# Shaping a minibinder against a putative zinc ribbon protein

The target was a putative zinc ribbon domain-containing protein from Bacillota.

Target sequence: MKKYKNCQSCGMPFSKDAKDGGTEKNGEKSTRYCSHCYENGAFTLPHITVDGMKQIVENKIVSFGFPRFLSKFFTRSIHKLERWSGTPNKTKRL

Starting binder sequence: NEEPNESAATRRRNKRKMRELIRKASDMIKEAKEMIRYLKARGDPEDIELIEELEEAVRNLKALRRILKRKLRKGEVNSEMILWLMFLVNQL

Computed backbone of the complex, before any changes:
Amino acid sequence: MKKYKNCQSCGMPFSKDAKDGGTEKNGEKSTRYCSHCYENGAFTLPHITVDGMKQIVENKIVSFGFPRFLSKFFTRSIHKLERWSGTPNKTKRL
Amino acid sequence: NEEPNESAATRRRNKRKMRELIRKASDMIKEAKEMIRYLKARGDPEDIELIEELEEAVRNLKALRRILKRKLRKGEVNSEMILWLMFLVNQL
């Protein structure tokens, strides 16, 4: 059972995660983090900064045919995901 | 990446979601422009940076909307792109 539709580390939609989420140490599926980001109760890249994660997400958005400057505009909000903010994710007013 | 073997129903749903994104971008532009107008009329020097950020956001949202409209016309729509964009735009 997922708490979010998207990974709270990288933003990846869970519906596109073939493993349906990362795993906790006891083997249960994570409700918050995708299989790319989270395994055996720990983040797979535990020392990556939020800026490093933004770069990864920017590359993904560029792969859809968007210019890099626009991808950077979207990743300005990555710090609000639960992994980076330390609080449950919430919708930001623009 | 558009999946060429997606069902007709999936393609219709994706196009509807794309139009929703376009409408969301238009609503955000309208709201940002109204805030810019309000802040400029108030004339508070402490708001200058916020005004500049809002103007940048309007430019980026207009660019997003232009690209989405082009992709919709050309059929360059896939579910992964839509899910990523709907999430990221809503986080702004």
């Amino acid at each position: 059972m997922k708490k979010y539709k998207n990974c709270q580390s990288c933003g990846m939609p869970f519906s596109k995660d073939a493993k349906d989420g990362g795993t906790e140490k006891n083997g249960e599926k994570s409700t918050r983090y995708c299989s790319h980001c989270y395994e055996n109760g720990a983040f797979t890249l535990p020392h990556i900064t939020v800026d490093g994660m933004k770069q990864i997400v920017e590359n993904k958005i560029v792969s859809f045919g968007f210019p890099r400057f626009l991808s950077k505009f979207f990743t300005r909000s990555i710090h609000k995901l639960e992994r980076w903010s330390g609080t449950p994710n919430k919708t930001k007013r623009l | 990446n558009e999946e060429p073997n997606e069902s007709a129903a999936t393609r219709r749903r994706n196009k509807r979601k794309m139009r929703e994104l376009i409408r969301k971008a238009s609503d955000m532009i309208k709201e940002a422009k109204e805030m810019i107008r309000y802040l400029k009329a108030r004339g508070d020097p402490e708001d200058i940076e916020l005004i500049e950020e809002l103007e940048e956001a309007v430019r980026n949202l207009k660019a997003l909307r232009r690209i989405l409209k082009r992709k919709l016309r050309k059929g360059e729509v896939n579910s992964e792109m839509i899910l990523w964009l709907m999430f990221l735009v809503n986080q702004l």

All structures and binding outcomes described here came from a model, and none was measured.

## The end of helix 3

The first design combined E56A and F87S. Binder Glu56, in helix 2, only grazed target Arg76, while Phe87, in helix 3, lay against target Asn6, Gly11 and Leu81. Predicted binding was reduced, and the starting binder remained the parent sequence. Ala56 had no steady partner, and Ser87 hydrogen-bonded to the backbone of target Gly11 and touched Pro13. Nearby, binder Trp84 and Gln91 lost contacts. Removing the aromatic ring was the likelier cause, though neither mutation was tested alone.

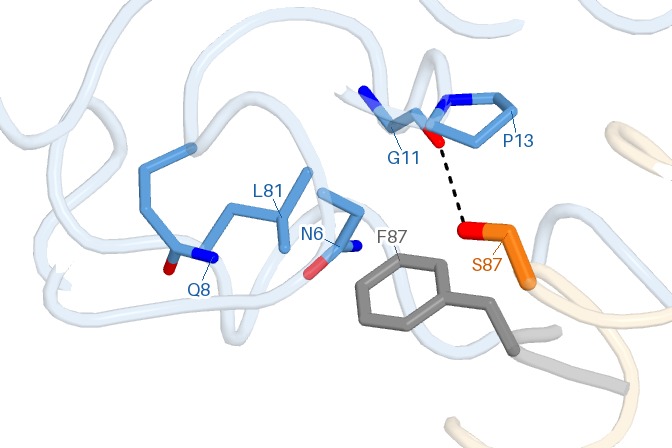
F87S, with the old side chain in gray, the new one in orange and target Asn6, Gln8, Gly11, Pro13 and Leu81 in blue. Only one of the repeated predictions is pictured each time, with dashes for its possible hydrogen bonds; the text follows the consensus of the predictions, so the two can differ.

N90W replaced a binder asparagine that brushed target Thr91 and Lys92. By the model, this design was less likely to bind, and it was dropped. The tryptophan found no lasting contact, and binder Trp84, Phe87 and Gln91 lost interactions with target Cys10, Leu81 and Lys80, respectively. Its bulk may have unsettled the helix's fit.

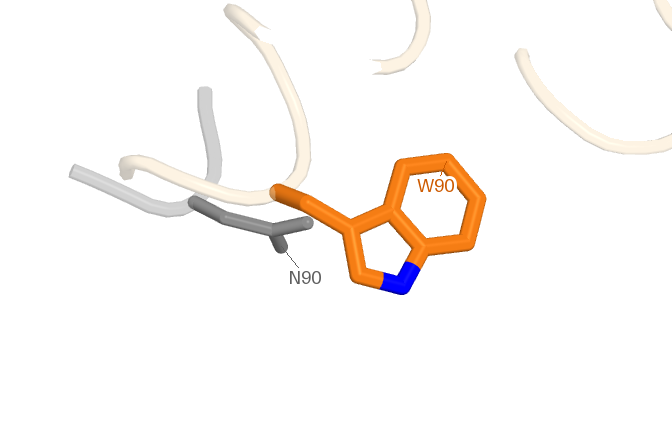
N90W, with no target residue near enough to be drawn.

## The hydrophobic face and the scaffold behind it

L64P and E80K came together. Binder Leu64 rested on target Leu70 and Phe74, while Glu80 touched target Lys16 and Phe64 and formed a salt bridge with Lys60. Predicted binding was greatly reduced, and neither mutation was kept. The model could not place the binder reliably, so any explanation rested on chemistry: proline probably disrupted helix 2, and the new lysine may have been repelled by the target's lysines.

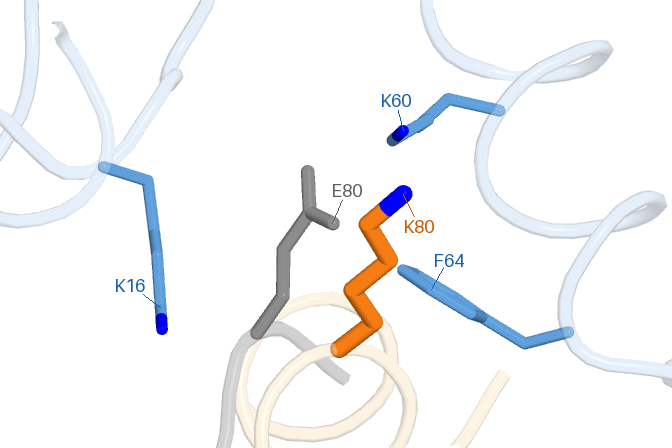
E80K laid onto the parent's pose, with target Lys16, Lys60 and Phe64.

E34A altered a glutamate in binder helix 1 that had no steady contact with the target. Predicted binding improved, and the mutation entered the parent sequence. Ala34 did not engage the target either, although binder Leu85 now reached target Ile61. The contacts did not readily explain the gain; alanine's preference for helices may have steadied the fold.

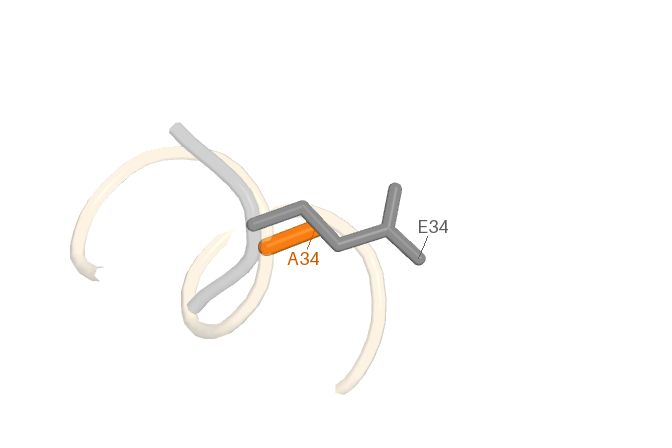
E34A, with no target residue close enough to show.

The next design paired L61F with E80L. Binder Leu61 lay against target Phe73, and Glu80 still sat by target Lys16 and Phe64, bridged to Lys60. The model made this design more likely to bind, and both mutations were carried forward. Phe61 stayed on target Phe73, while Leu80 gave up the salt bridge, kept its other neighbors and added target Pro13. Binder Trp84 gained a hydrogen bond to the backbone of target Cys10, and the backbone of binder Leu88 gained one to target Ser77, though each lost some packing. Aromatic pairing, better nonpolar coverage of the proline, or both could have been responsible.

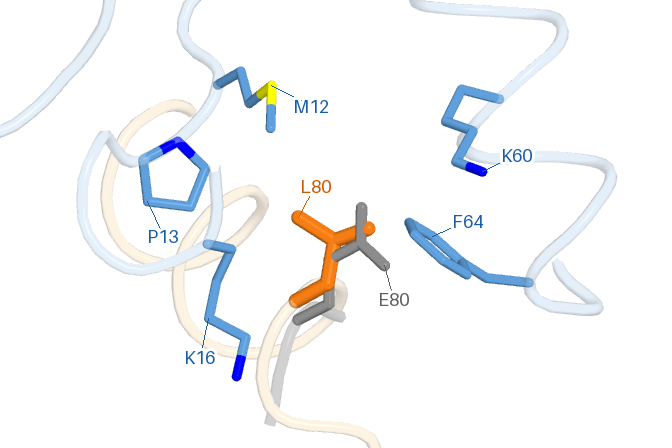
E80L among target Met12, Pro13, Lys16, Lys60 and Phe64.

A57Q and Q91H changed binder Ala57, which sat against target Phe73, and Gln91, whose backbone hydrogen-bonded to target Lys80. Predicted binding was essentially unchanged, so the parent sequence stood. Gln57 only skimmed the ring, His91 kept the hydrogen bond, and binder Leu92 picked up target Phe74. A bond made through the backbone presumably depended little on the side chain.

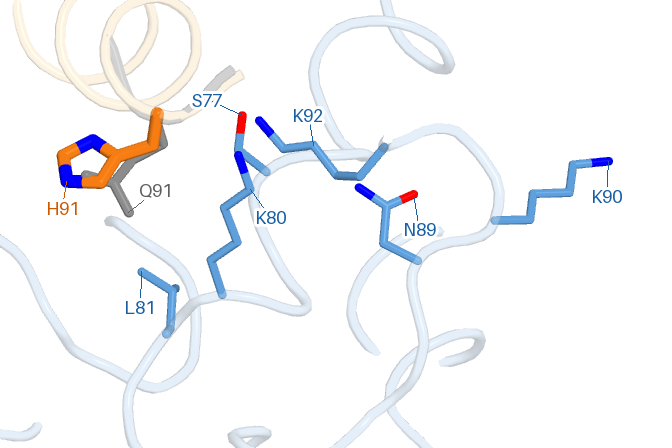
Q91H with target Ser77, Lys80, Leu81, Asn89, Lys90 and Lys92.

## Beside target Pro13

L83I exchanged a binder leucine touching target Pro13 and Lys16 for its isomer. The result was a large reduction in predicted binding, and the mutation was discarded. Ile83 held only Pro13. Binder Trp84 lost both its hydrogen bond and its packing with target Cys10, and binder Leu85 left target Ile61. Isoleucine branches next to the backbone, which may have strained the helix and displaced these neighbors.

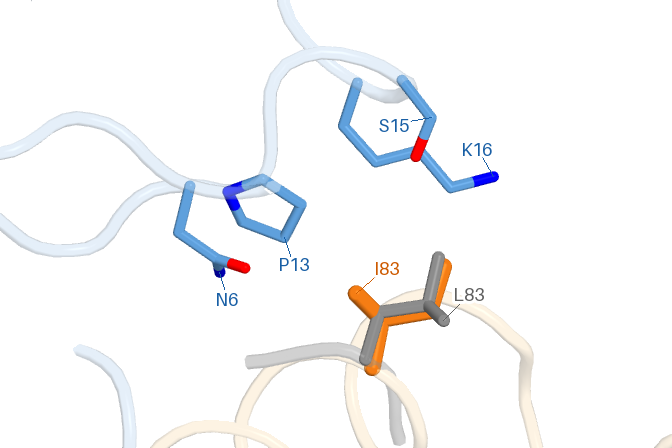
L83I beside target Asn6, Pro13, Ser15 and Lys16.

L83A cut the same leucine, with its contacts to target Pro13 and Lys16, back to a methyl group. Predicted binding was about the same, and leucine was retained. Ala83 also held only Pro13, but binder Trp84 and Leu85 kept their partners. Isoleucine's penalty therefore seemed to come from its shape more than from losing target Lys16.

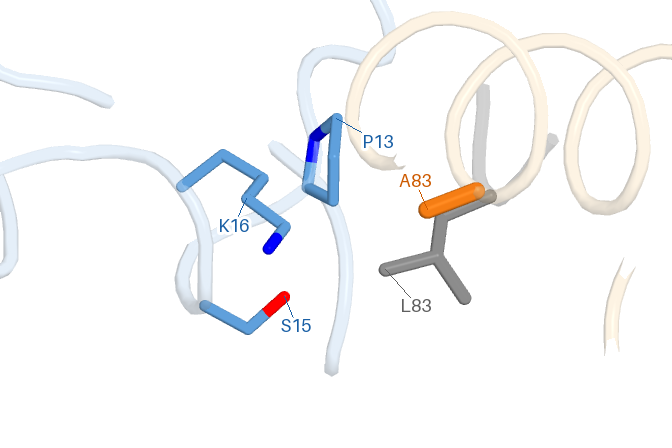
L83A beside target Pro13, Ser15 and Lys16.

## Helix 2 and the target's phenylalanines

L50R was combined with L64F. Binder Leu50 had no stable target contact, and Leu64 in this parent lay against target Phe66 and Phe74. Predicted binding was improved, and the parent sequence took on both mutations. Arg50 found no partner, whereas the binder's new Phe64 spanned target Phe66, Leu70 and Phe74, and binder Leu92 also reached Phe74. The larger ring plausibly filled this hydrophobic patch better, although a contribution from Arg50 could not be excluded.

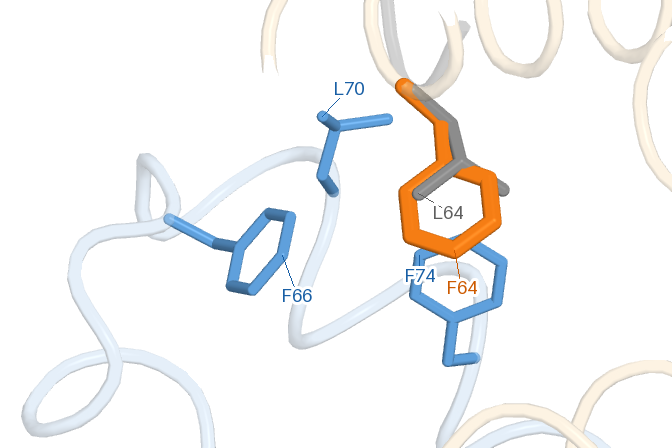
L64F against target Phe66, Leu70 and Phe74.

## Along helix 3

Q91N shortened a binder glutamine that hydrogen-bonded to target Asn89 and, through its backbone, to Lys80. By the model, the design was about as likely to bind as its parent, and it was not adopted. Asn91 preserved both bonds, suggesting that either amide served. New contacts from binder Phe87 and Asn90 to target Thr91 and Lys90 brought no evident benefit.

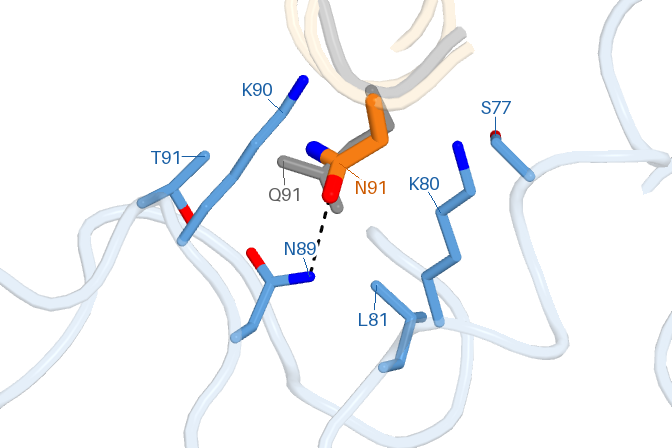
Q91N with target Ser77, Lys80, Leu81, Asn89, Lys90 and Thr91.

E56N and S79M altered binder Glu56, by now in a salt bridge with target Arg76, and Ser79, which hydrogen-bonded to target Lys16. Predicted binding hardly moved, and the parent sequence stayed. Asn56 lost the bridge, while Met79 lay against the lysine. These polar interactions may have been worth little in competition with water, or new contacts may have offset their loss.

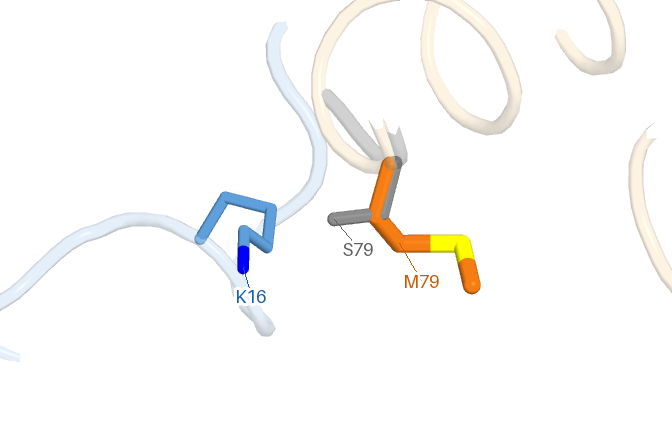
S79M next to target Lys16.

L83D was made with W84Y. Binder Leu83 touched target Pro13 and Lys16. Trp84 covered the target loop from Cys10 to Pro13, along with Val57 and Lys60, and hydrogen-bonded to the backbone of Cys10 and Gly11. The pair left predicted binding roughly unchanged and was not kept. Asp83 still touched Pro13. Tyr84 retained the loop packing, Val57 and the bond to Cys10, so another aromatic hydrogen-bond donor could apparently do much of tryptophan's work.

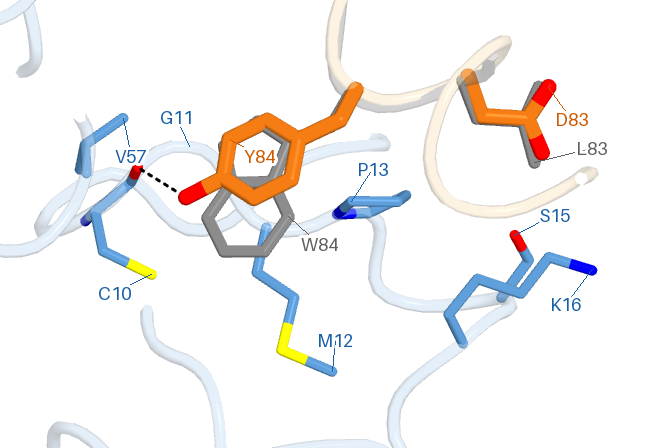
W84Y and L83D with target Cys10 to Pro13, Ser15, Lys16 and Val57.

Another design joined K71V with L83F. Binder Lys71, in helix 2, hydrogen-bonded to the backbone of target Phe64 and leaned on Phe66, while Leu83 met target Pro13 and Lys16. The model found it less likely to bind, and it was set aside. Phe83 kept leucine's partners, but Val71 had none. This pointed to the loss of lysine's reach and hydrogen bond, without ruling out a cost from the bulkier Phe83.

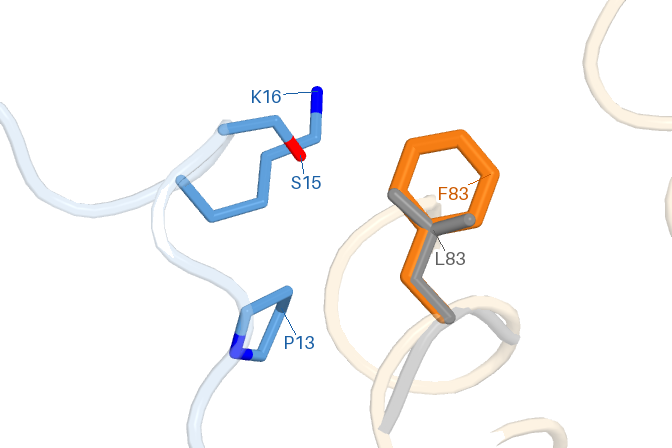
L83F beside target Pro13, Ser15 and Lys16.

## Around target Phe73 and Arg76

N60M and N78F replaced binder Asn60, which lay among target Phe69, Leu70 and Phe73, and the loop residue Asn78, which grazed target Phe64. No clear change in predicted binding followed, and neither was retained. Met60 had the same neighbors, Phe78 had no steady partner, and binder Trp84 and Leu85 each lost some packing. The added hydrophobic surface seemingly found nothing new to cover.

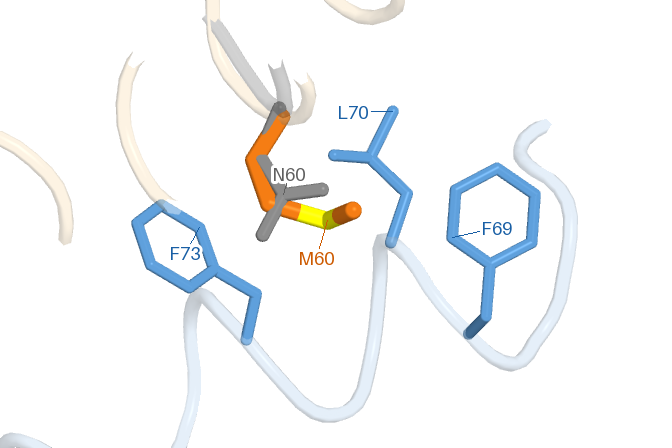
N60M among target Phe69, Leu70 and Phe73.

A57R put a long, charged side chain where binder Ala57 met target Phe73. Predicted binding stayed level, and alanine remained. Like glutamine before it, arginine made only glancing contact with the ring, suggesting that this position contributed little.

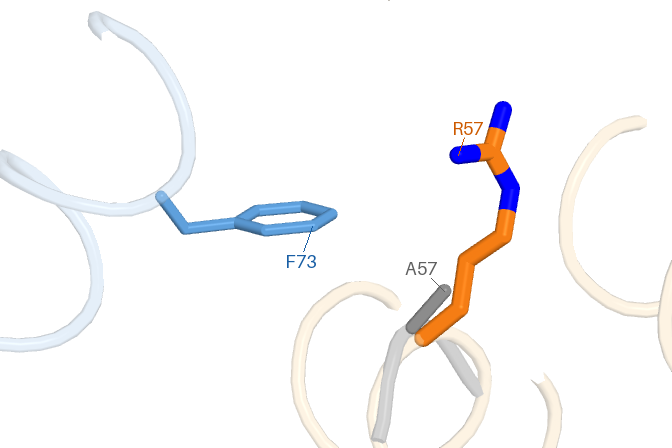
A57R next to target Phe73.

E56D shortened the binder glutamate that paired with target Arg76. The design was, by the model, no more or less likely to bind, and the parent sequence was kept. Asp56 maintained the salt bridge, probably because the flexible arginine could reach either acid.

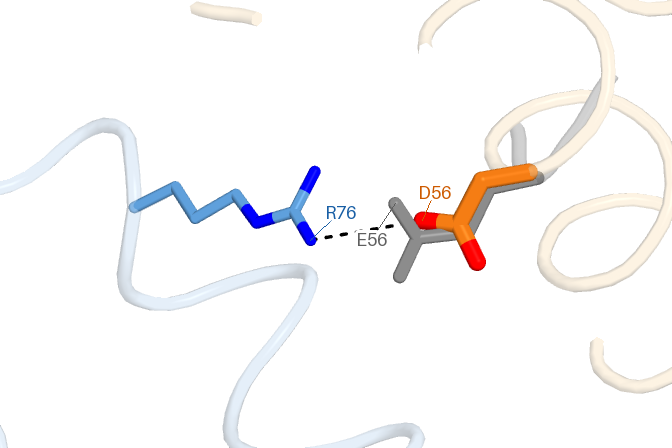
E56D next to target Arg76.

## The interface as a whole

The best design carried E34A, L50R, L61F, L64F and E80L. Its predicted binding was greatly improved over the start, and its interface was modelled with confidence.

Final binder sequence: NEEPNESAATRRRNKRKMRELIRKASDMIKEAKAMIRYLKARGDPEDIERIEELEEAVRNFKAFRRILKRKLRKGEVNSLMILWLMFLVNQL

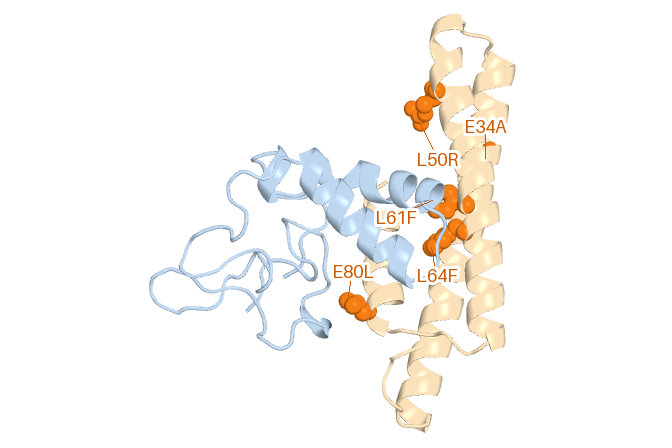
The final complex, with the target in pale blue, the binder in pale orange and the mutated side chains as orange spheres.

The predictions favored a broad nonpolar face on binder helices 2 and 3. Helix 2 did best with phenylalanines at 61 and 64 against target Phe66, Leu70, Phe73 and Phe74, and with Lys71 reaching the target backbone. Helix 3 did best with leucine at 80 by target Pro13, an aromatic hydrogen-bond donor at 84 over the target's Cys10 loop, and phenylalanine at 87. All these preferences were inferred from paired mutations.

Binder positions 56, 57, 60, 79 and 91 accepted substitutions without predicted gain, and 83 tolerated alanine. The model disfavored isoleucine at 83 and tryptophan at 90, as well as the designs that stripped the ring from 87, shortened Lys71, or combined a proline in helix 2 with a positive charge facing the target's lysines.